Student: The target is a bacterial toxin RNase RnlA/LsoA DBD domain-containing protein from Candidatus Beckwithbacteria, possibly just one domain: MESILTLDYLHSKLWFQALPSAQKELLQQSLFILEDVDLSNKTFYDYSFIIMPAAKAYEGFVKDLLLKLQLISQAQYEGRRFRVGKALNPQLAQKAPDGHEILYDDLAQVFRSEEMAAMLWQTWKLCRNRIFHYFVKDKQHITLPDAKKRLQQIVITMEEIAKALAEV

The starting minibinder is: MSKYTKKDQLEIELFGLEIRLEVAERKARNNGGKMSKAQREEIERLKEQIKEVEKKLEEIEKAS

Folding the sequences together gives this model.
Amino acid sequence: MESILTLDYLHSKLWFQALPSAQKELLQQSLFILEDVDLSNKTFYDYSFIIMPAAKAYEGFVKDLLLKLQLISQAQYEGRRFRVGKALNPQLAQKAPDGHEILYDDLAQVFRSEEMAAMLWQTWKLCRNRIFHYFVKDKQHITLPDAKKRLQQIVITMEEIAKALAEV
Amino acid sequence: MSKYTKKDQLEIELFGLEIRLEVAERKARNNGGKMSKAQREEIERLKEQIKEVEKKLEEIEKAS
């Protein structure tokens, strides 16, 4: 049995092989970094650097998903103004305060599962929370166990979405 | 035939339970915090299942 957080696991998966080259490289890079950290005697204050390549891959993966489902246009997909986080946010789904497309309910409808839309949003939060911004009231670091858990959830989400797409 | 280690199977189960709990709690928040008896029981059942899975994960980590 292979851990989900191994190259052997990823390489065995058709959904991974179907990813764009940049997304494959970024996801693999997070696993390489994790392996090196696991073998190291060094201890870091913050392990967000392990997550960051996979988070970038996940953003691209979600944009590809939204384009494939025809929930965004080619112009939105290629442009610099589309905000994945706003699109996925369920709290904005009942309001459209900025004129951006809020796609949580559309995703729930397409997948016939609010759980799938919620999974996309929760994984987006794991890609961003306490990683890129310094908010003085927040904990400023990601522990190694948390980084491993976040990586696993990114991989699980990508796999579950790929399976769900085969059924749409 | 299992595709995952036992630890990974439990982590996947935990993630799914956490998603279901968030959906259930979001519905309550969107309804002003009002919940039917059935909704309250579902949320409590999910919390209990989460605790059970977390205990199993802790036991695996102690054994390693």
């Amino acid at each position: 049995m292979e851990s989900i957080l191994t190259l052997d696991y990823l390489h065995s998966k058709l959904w991974f092989q179907a990813l764009p080259s940049a997304q494959k490289e970024l996801l693999q890079q997070s696993l390489f970094i994790l392996e090196d950290v696991d073998l190291s005697n060094k201890t870091f204050y913050d392990y967000s650097f392990i997550i960051m390549p996979a988070a970038k891959a996940y953003e691209g993966f979600v944009k590809d998903l939204l384009l494939k489902l025809q929930l965004i246009s080619q112009a939105q997909y290629e442009g610099r103004r589309f905000r994945v986080g706003k699109a996925l946010n369920p709290q904005l789904a009942q309001k459209a305060p900025d004129g951006h497309e809020i796609l949580y309910d559309d995703l729930a409808q397409v997948f016939r599962s609010e759980e799938m839309a919620a999974m996309l949003w929760q994984t987006w939060k794991l890609c961003r929370n306490r990683i890129f911004h310094y908010f003085v009231k927040d904990k400023q670091h990601i522990t190694l166990p948390d980084a491993k858990k976040r990586l696993q959830q990114i991989v699980i989400t990508m796999e579950e979405i790929a399976k769900a797409l085969a059924e749409v | 035939m299992s595709k995952y280690t036992k630890k990974d199977q439990l982590e996947i189960e935990l993630f799914g339970l956490e998603i279901r709990l968030e959906v259930a709690e979001r519905k309550a928040r969107n309804n002003g915090g009002k919940m039917s008896k059935a909704q309250r029981e579902e949320i409590e059942r999910l919390k209990e299942q989460i605790k059970e899975v977390e205990k199993k994960l802790e036991e695996i980590e102690k054994a390693s």

How does it sit?

Tutor: Its first helix lies along a mostly helical surface. At one end, binder Y4 and D8 meet target I4. Midway, binder I12, F15 and I19 cover a patch including target I156, M119 and A118. Farther along, binder R26 pairs with target E114. All structures and outcomes here are computed rather than measured, and may be mistaken.

Student: Binder L14 and N30 graze target K149 and Q94, F15 rests on target M119 and Q153, and R26 holds target P90 and E114. True or false: L14I/F15A/R26K/N30Y strengthens binding.

Tutor: False; predicted binding gets weaker, with no reliable pose. Losing the phenyl ring may leave a gap, though any of the swaps could contribute. The start remains the running best.

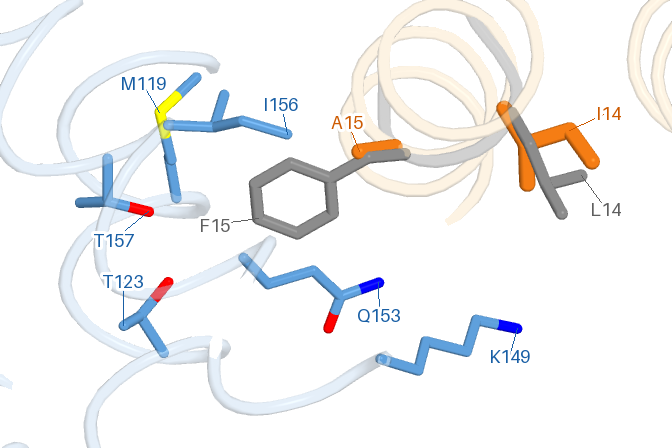
F15A/L14I overlaid on the earlier pose near target M119, K149 and Q153, with old side chains gray, new ones orange and target residues blue. These views use one predicted model apiece and draw its polar contacts as dashes; the text goes by what most predictions agree on, which may be fewer bonds.

Student: Binder D8 hydrogen-bonds to target I4 and Q152, E11 touches that glutamine, and R26 pairs with target E114, which K27 brushes. Is D8Y/E11T/R26I/K27N deleterious?

Tutor: Yes, it is predicted to be, and its placement is uncertain. Isoleucine cannot form arginine's salt bridge, and polar contacts probably suffer at both ends.

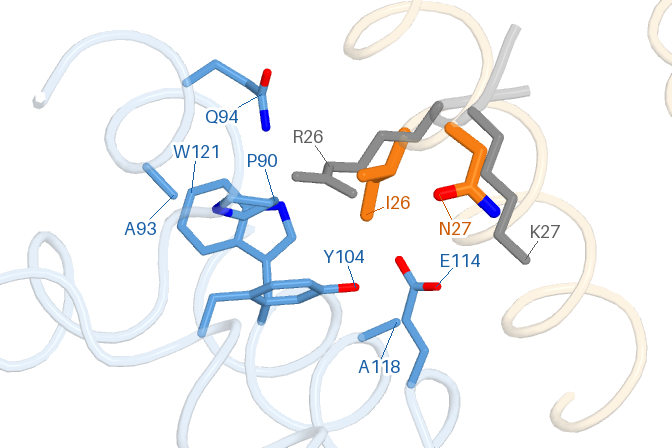
R26I/K27N beside target P90 and E114.

Student: Binder D8 bonds to the backbone of target I4, while I19 nestles among target E115, A118, M119 and Q122. Is D8N/I19W predicted to strengthen or weaken binding?

Tutor: To weaken it. No dependable pose emerges; tryptophan may be too bulky, or the lost charge may matter.

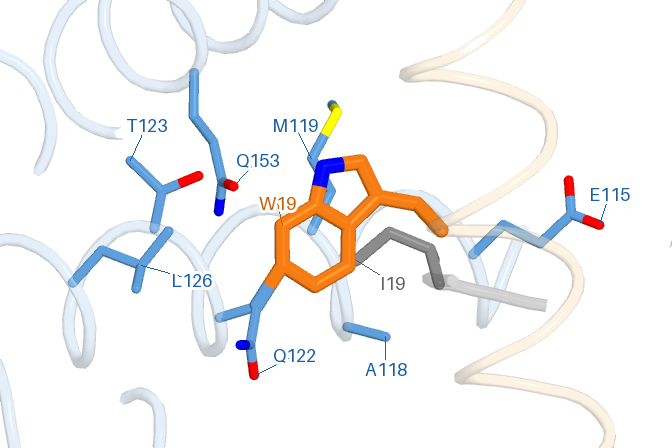
I19W among target E115, A118, M119 and Q122.

Student: Binder S2 and E18 skim target M1 and K149, F15 covers target M119, and V23 meets target E114 and E115. What happens with S2A/F15Y/E18D/V23A?

Tutor: Predicted binding gets weaker. Alanine may give up valine's packing, but the contacts are too uncertain to tell.

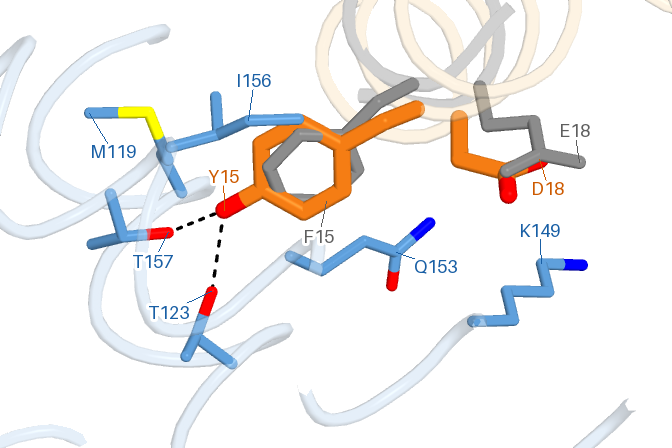
F15Y/E18D near target M119, K149 and Q153.

Student: Take just binder F15, on target M119 and Q153, and E18, near target K149. Explain briefly how F15Y/E18D changes binding.

Tutor: It erodes predicted binding, so this pair suffices for a loss. Without a trustworthy pose, the added hydroxyl and the shorter acid are both suspects.

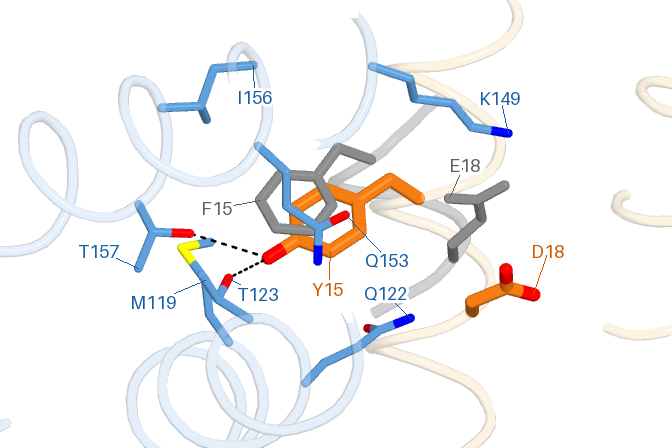
F15Y/E18D with target M119, Q122, K149 and Q153.

Student: Binder S2 and K3 lightly touch target M1, and K3 also target E2, Y9 and K13. True or false: S2L/K3Y strengthens binding.

Tutor: False; predicted binding is essentially unchanged. Both new residues only graze target E2, suggesting this tip contributes little. Neither swap is kept.

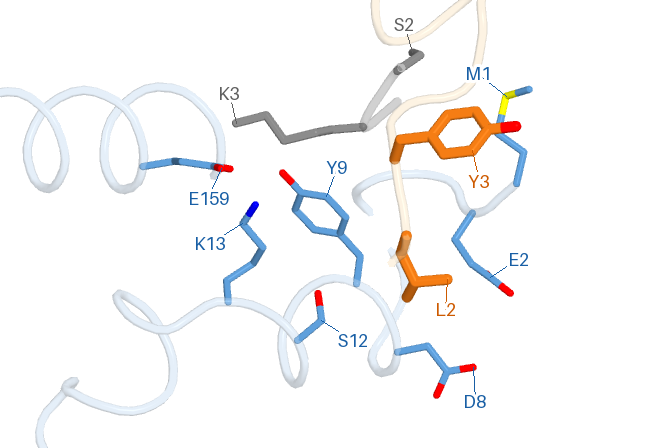
K3Y/S2L near target M1, E2 and Y9.

Student: Binder I19 sits against target A118 and M119, and N30 brushes target Q94. Is I19L/N30W deleterious?

Tutor: Yes, in the prediction, which leaves the pose unsettled. Leucine branches differently from isoleucine and may fit less well, though tryptophan could also be responsible.

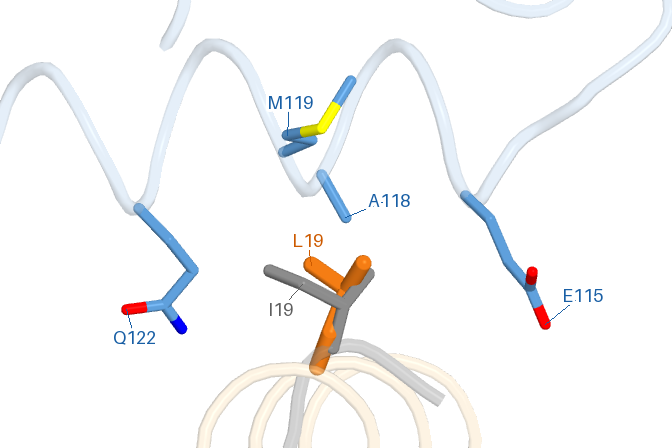
I19L against target A118, M119 and Q122.

Student: Binder I19, R20 and V23 all touch target E115, and R26 pairs with target E114. Is I19R/R20E/V23K/R26Y predicted to strengthen or weaken binding?

Tutor: To weaken it, with no clear docking. Likely costs include charges replacing hydrophobic packing and the loss of two arginines beside target acids.

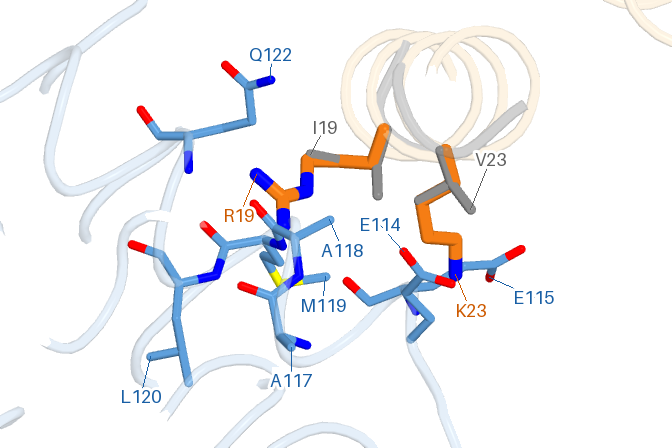
I19R/V23K overlaid on the earlier pose near target E114, E115 and M119.

Student: Binder S2 skims target M1, and I19 lies against target A118 and M119. What happens if we go with S2I/I19F?

Tutor: Computed binding gets weaker, and placement is unreliable. Since position 2 tolerates leucine, the ring at 19 is the likelier problem.

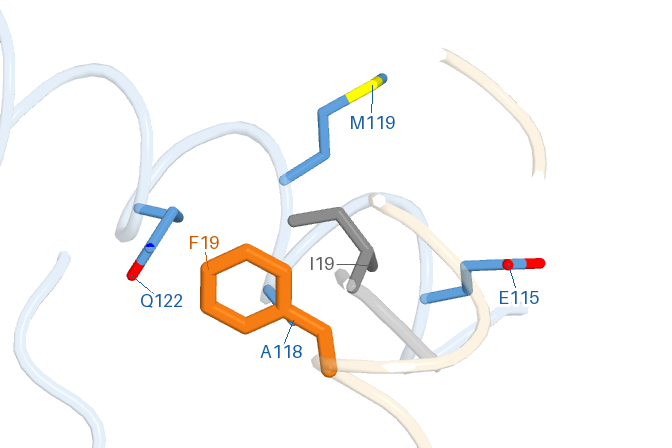
I19F beside target A118, M119 and Q122.

Student: Binder I19 and R20 both lean on target E115. How, does I19L/R20N change binding?

Tutor: It erodes modelled binding. There is no firm pose to read, but altered branching or losing a positive charge near that acid could explain it.

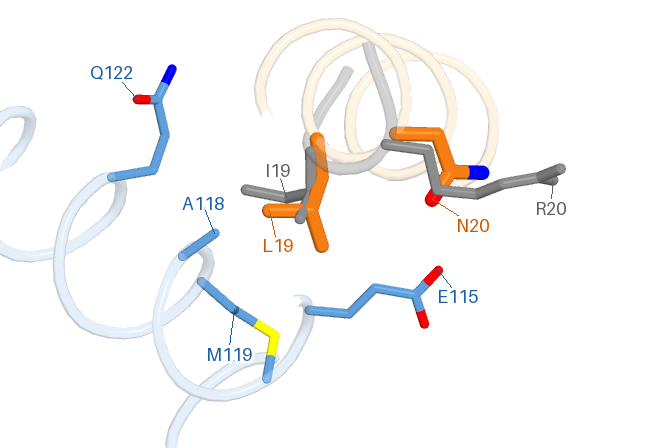
I19L/R20N near target E115 and M119.

Student: Binder G16 has no lasting contact, and K27 only brushes target E114. True or false: G16K/K27R strengthens binding.

Tutor: True, predicted binding improves. K16 packs against target E160 and forms a salt bridge, while R27 bridges to target E114. Long, positive side chains apparently suit these acids, though neither swap is isolated. This design becomes the running best.

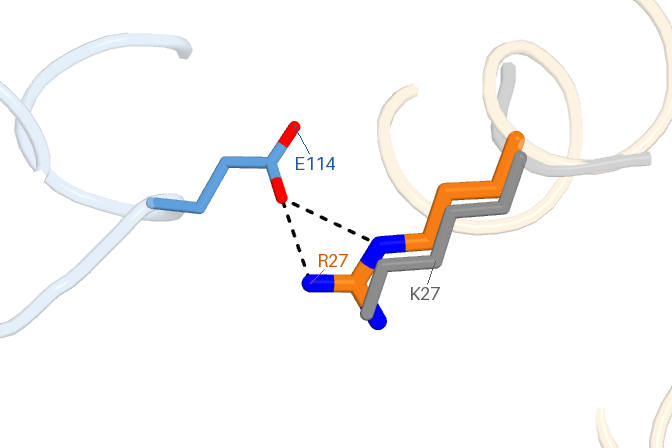
K27R beside target E114.

Student: Now binder K16 pairs with target E160, R20 with target E115, and R26 and R27 with target E114. Is K16E/R20I/R26Y/R27M deleterious?

Tutor: Yes, severely so in the prediction, with no credible pose. All those pairings lose their positive partner, and E16 probably repels target E160.

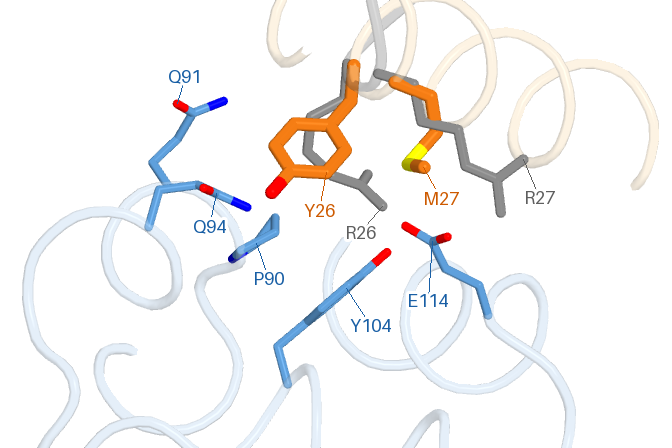
R26Y/R27M overlaid on the earlier pose near target P90, Y104 and E114.

Student: Binder E11 hydrogen-bonds to target Q152, and F15 covers target M119, Q153 and I156. Is E11D/F15Q predicted to strengthen or weaken binding?

Tutor: To weaken it greatly. D11 keeps the bond but sits near the like charge of target E2, and Q15 retains only target I156. Elsewhere, binder Y4 leaves target I4 and binder K16 loses its bridge, though binder E22 gains one with target K125. Reduced central packing and charge repulsion plausibly combine.

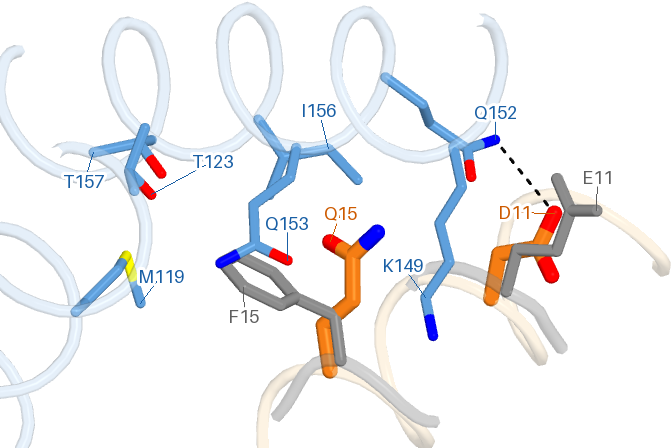
F15Q/E11D near target M119, Q152 and I156.

Student: Binder Y4 rests on target I4 and Y9, and D8 hydrogen-bonds to target I4 and Q152. What happens with Y4E/D8E?

Tutor: Predicted binding improves greatly. E4 merely grazes target K148. E8 keeps the backbone bond to target I4, gains a hydrogen bond to target S3, and lies against S3 and Q152. Its longer reach may help, but the swaps come together. Both join the running best.

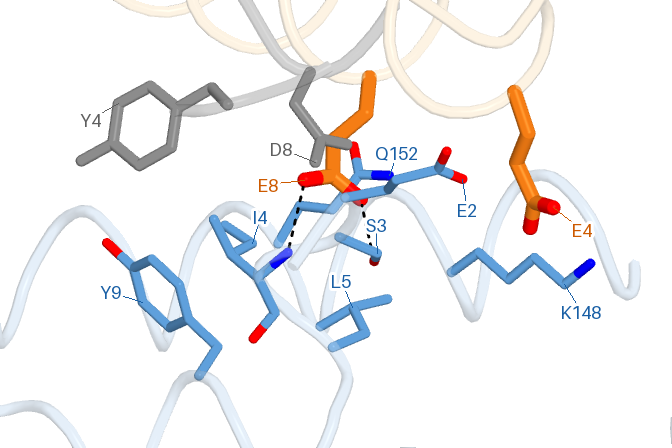
D8E/Y4E near target S3, I4, Y9 and Q152.

Student: Binder I12 and F15 share target I156, K16 pairs with target E160, and N30 has no stable partner. Explain briefly how I12V/F15Y/K16E/N30G changes binding.

Tutor: It sharply erodes predicted binding, leaving the pose in doubt. Charge reversal opposite target E160 is a likely cause, and glycine may also loosen the helix.

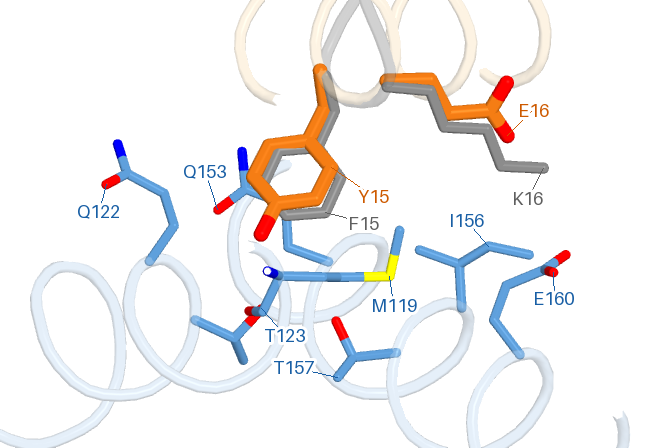
F15Y/K16E overlaid on the earlier pose near target M119, I156 and E160.

Student: Binder E4 grazes target K148, F15 and I19 share target M119, and R20 pairs with target E115. True or false: E4S/F15Y/I19V/R20S strengthens binding.

Tutor: False; predicted binding gets weaker. Y15 keeps its packing and adds hydrogen bonds to target T123 and T157, so tyrosine can fit. But S4 has no regular contact, V19 loses target Q122, and S20 loses the salt bridge, which probably outweighs the gain.

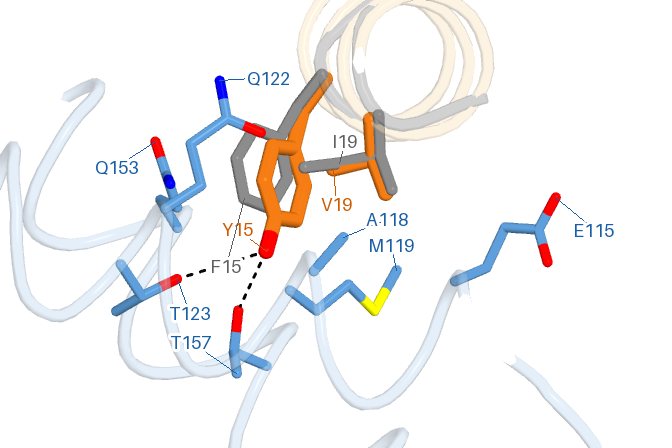
F15Y/I19V near target M119, Q122, T123 and T157.

Student: Binder E22 and N30 make no persistent target contact, nor do K51 and L57 on the second helix. Is E22F/N30L/K51A/L57I deleterious?

Tutor: No; it is predicted to be advantageous. F22 settles on target P90 and A118, and L30 on target Q94, while A51 and I57 stay off the interface. Broader packing is the likely benefit, though no swap is isolated. All four enter the running best.

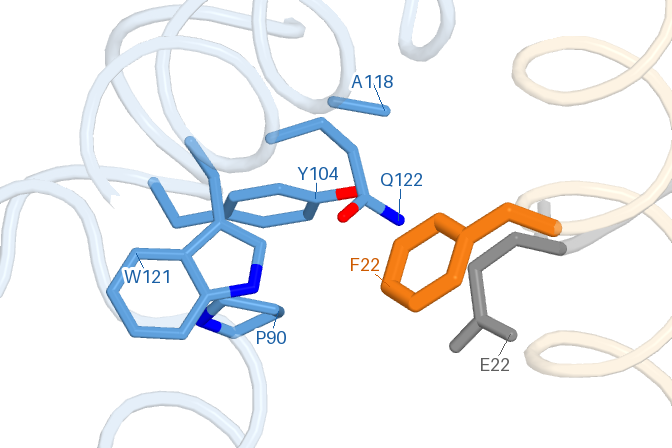
E22F near target P90, A118 and W121.

Student: Which design is best overall?

Tutor: The one carrying Y4E/D8E/G16K/E22F/K27R/N30L/K51A/L57I, with a confidently modelled interface and far better predicted binding than the start: MSKETKKEQLEIELFKLEIRLFVAERRARLNGGKMSKAQREEIERLKEQIAEVEKKIEEIEKAS

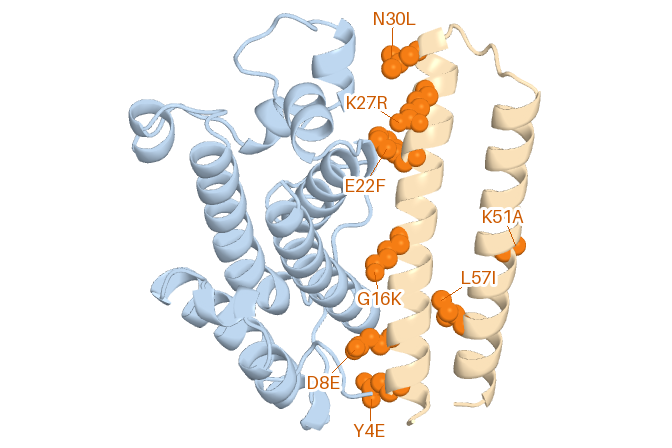
The whole final complex, with the target pale blue, the binder pale orange and side chains that differ from the start as orange spheres.

Student: What does this target want from a binder?

Tutor: The predictions favor a helix with a hydrophobic center: binder I12 against target I4 and I156, an aromatic ring at 15 over target M119, and isoleucine at 19 against target A118 and Q122. Binder F22, V23 and L30 extend that packing. They also favor glutamates at binder 8 and 11 for hydrogen bonds around target S3, I4 and Q152, and positive side chains facing the target's acids: 16 toward E160, 20 toward E115, and 26 and 27 toward E114.

They argue against removing or reversing those positive charges, dropping the ring at 15, or reshaping 19. Because every design changes several residues, each single-position preference remains an inference.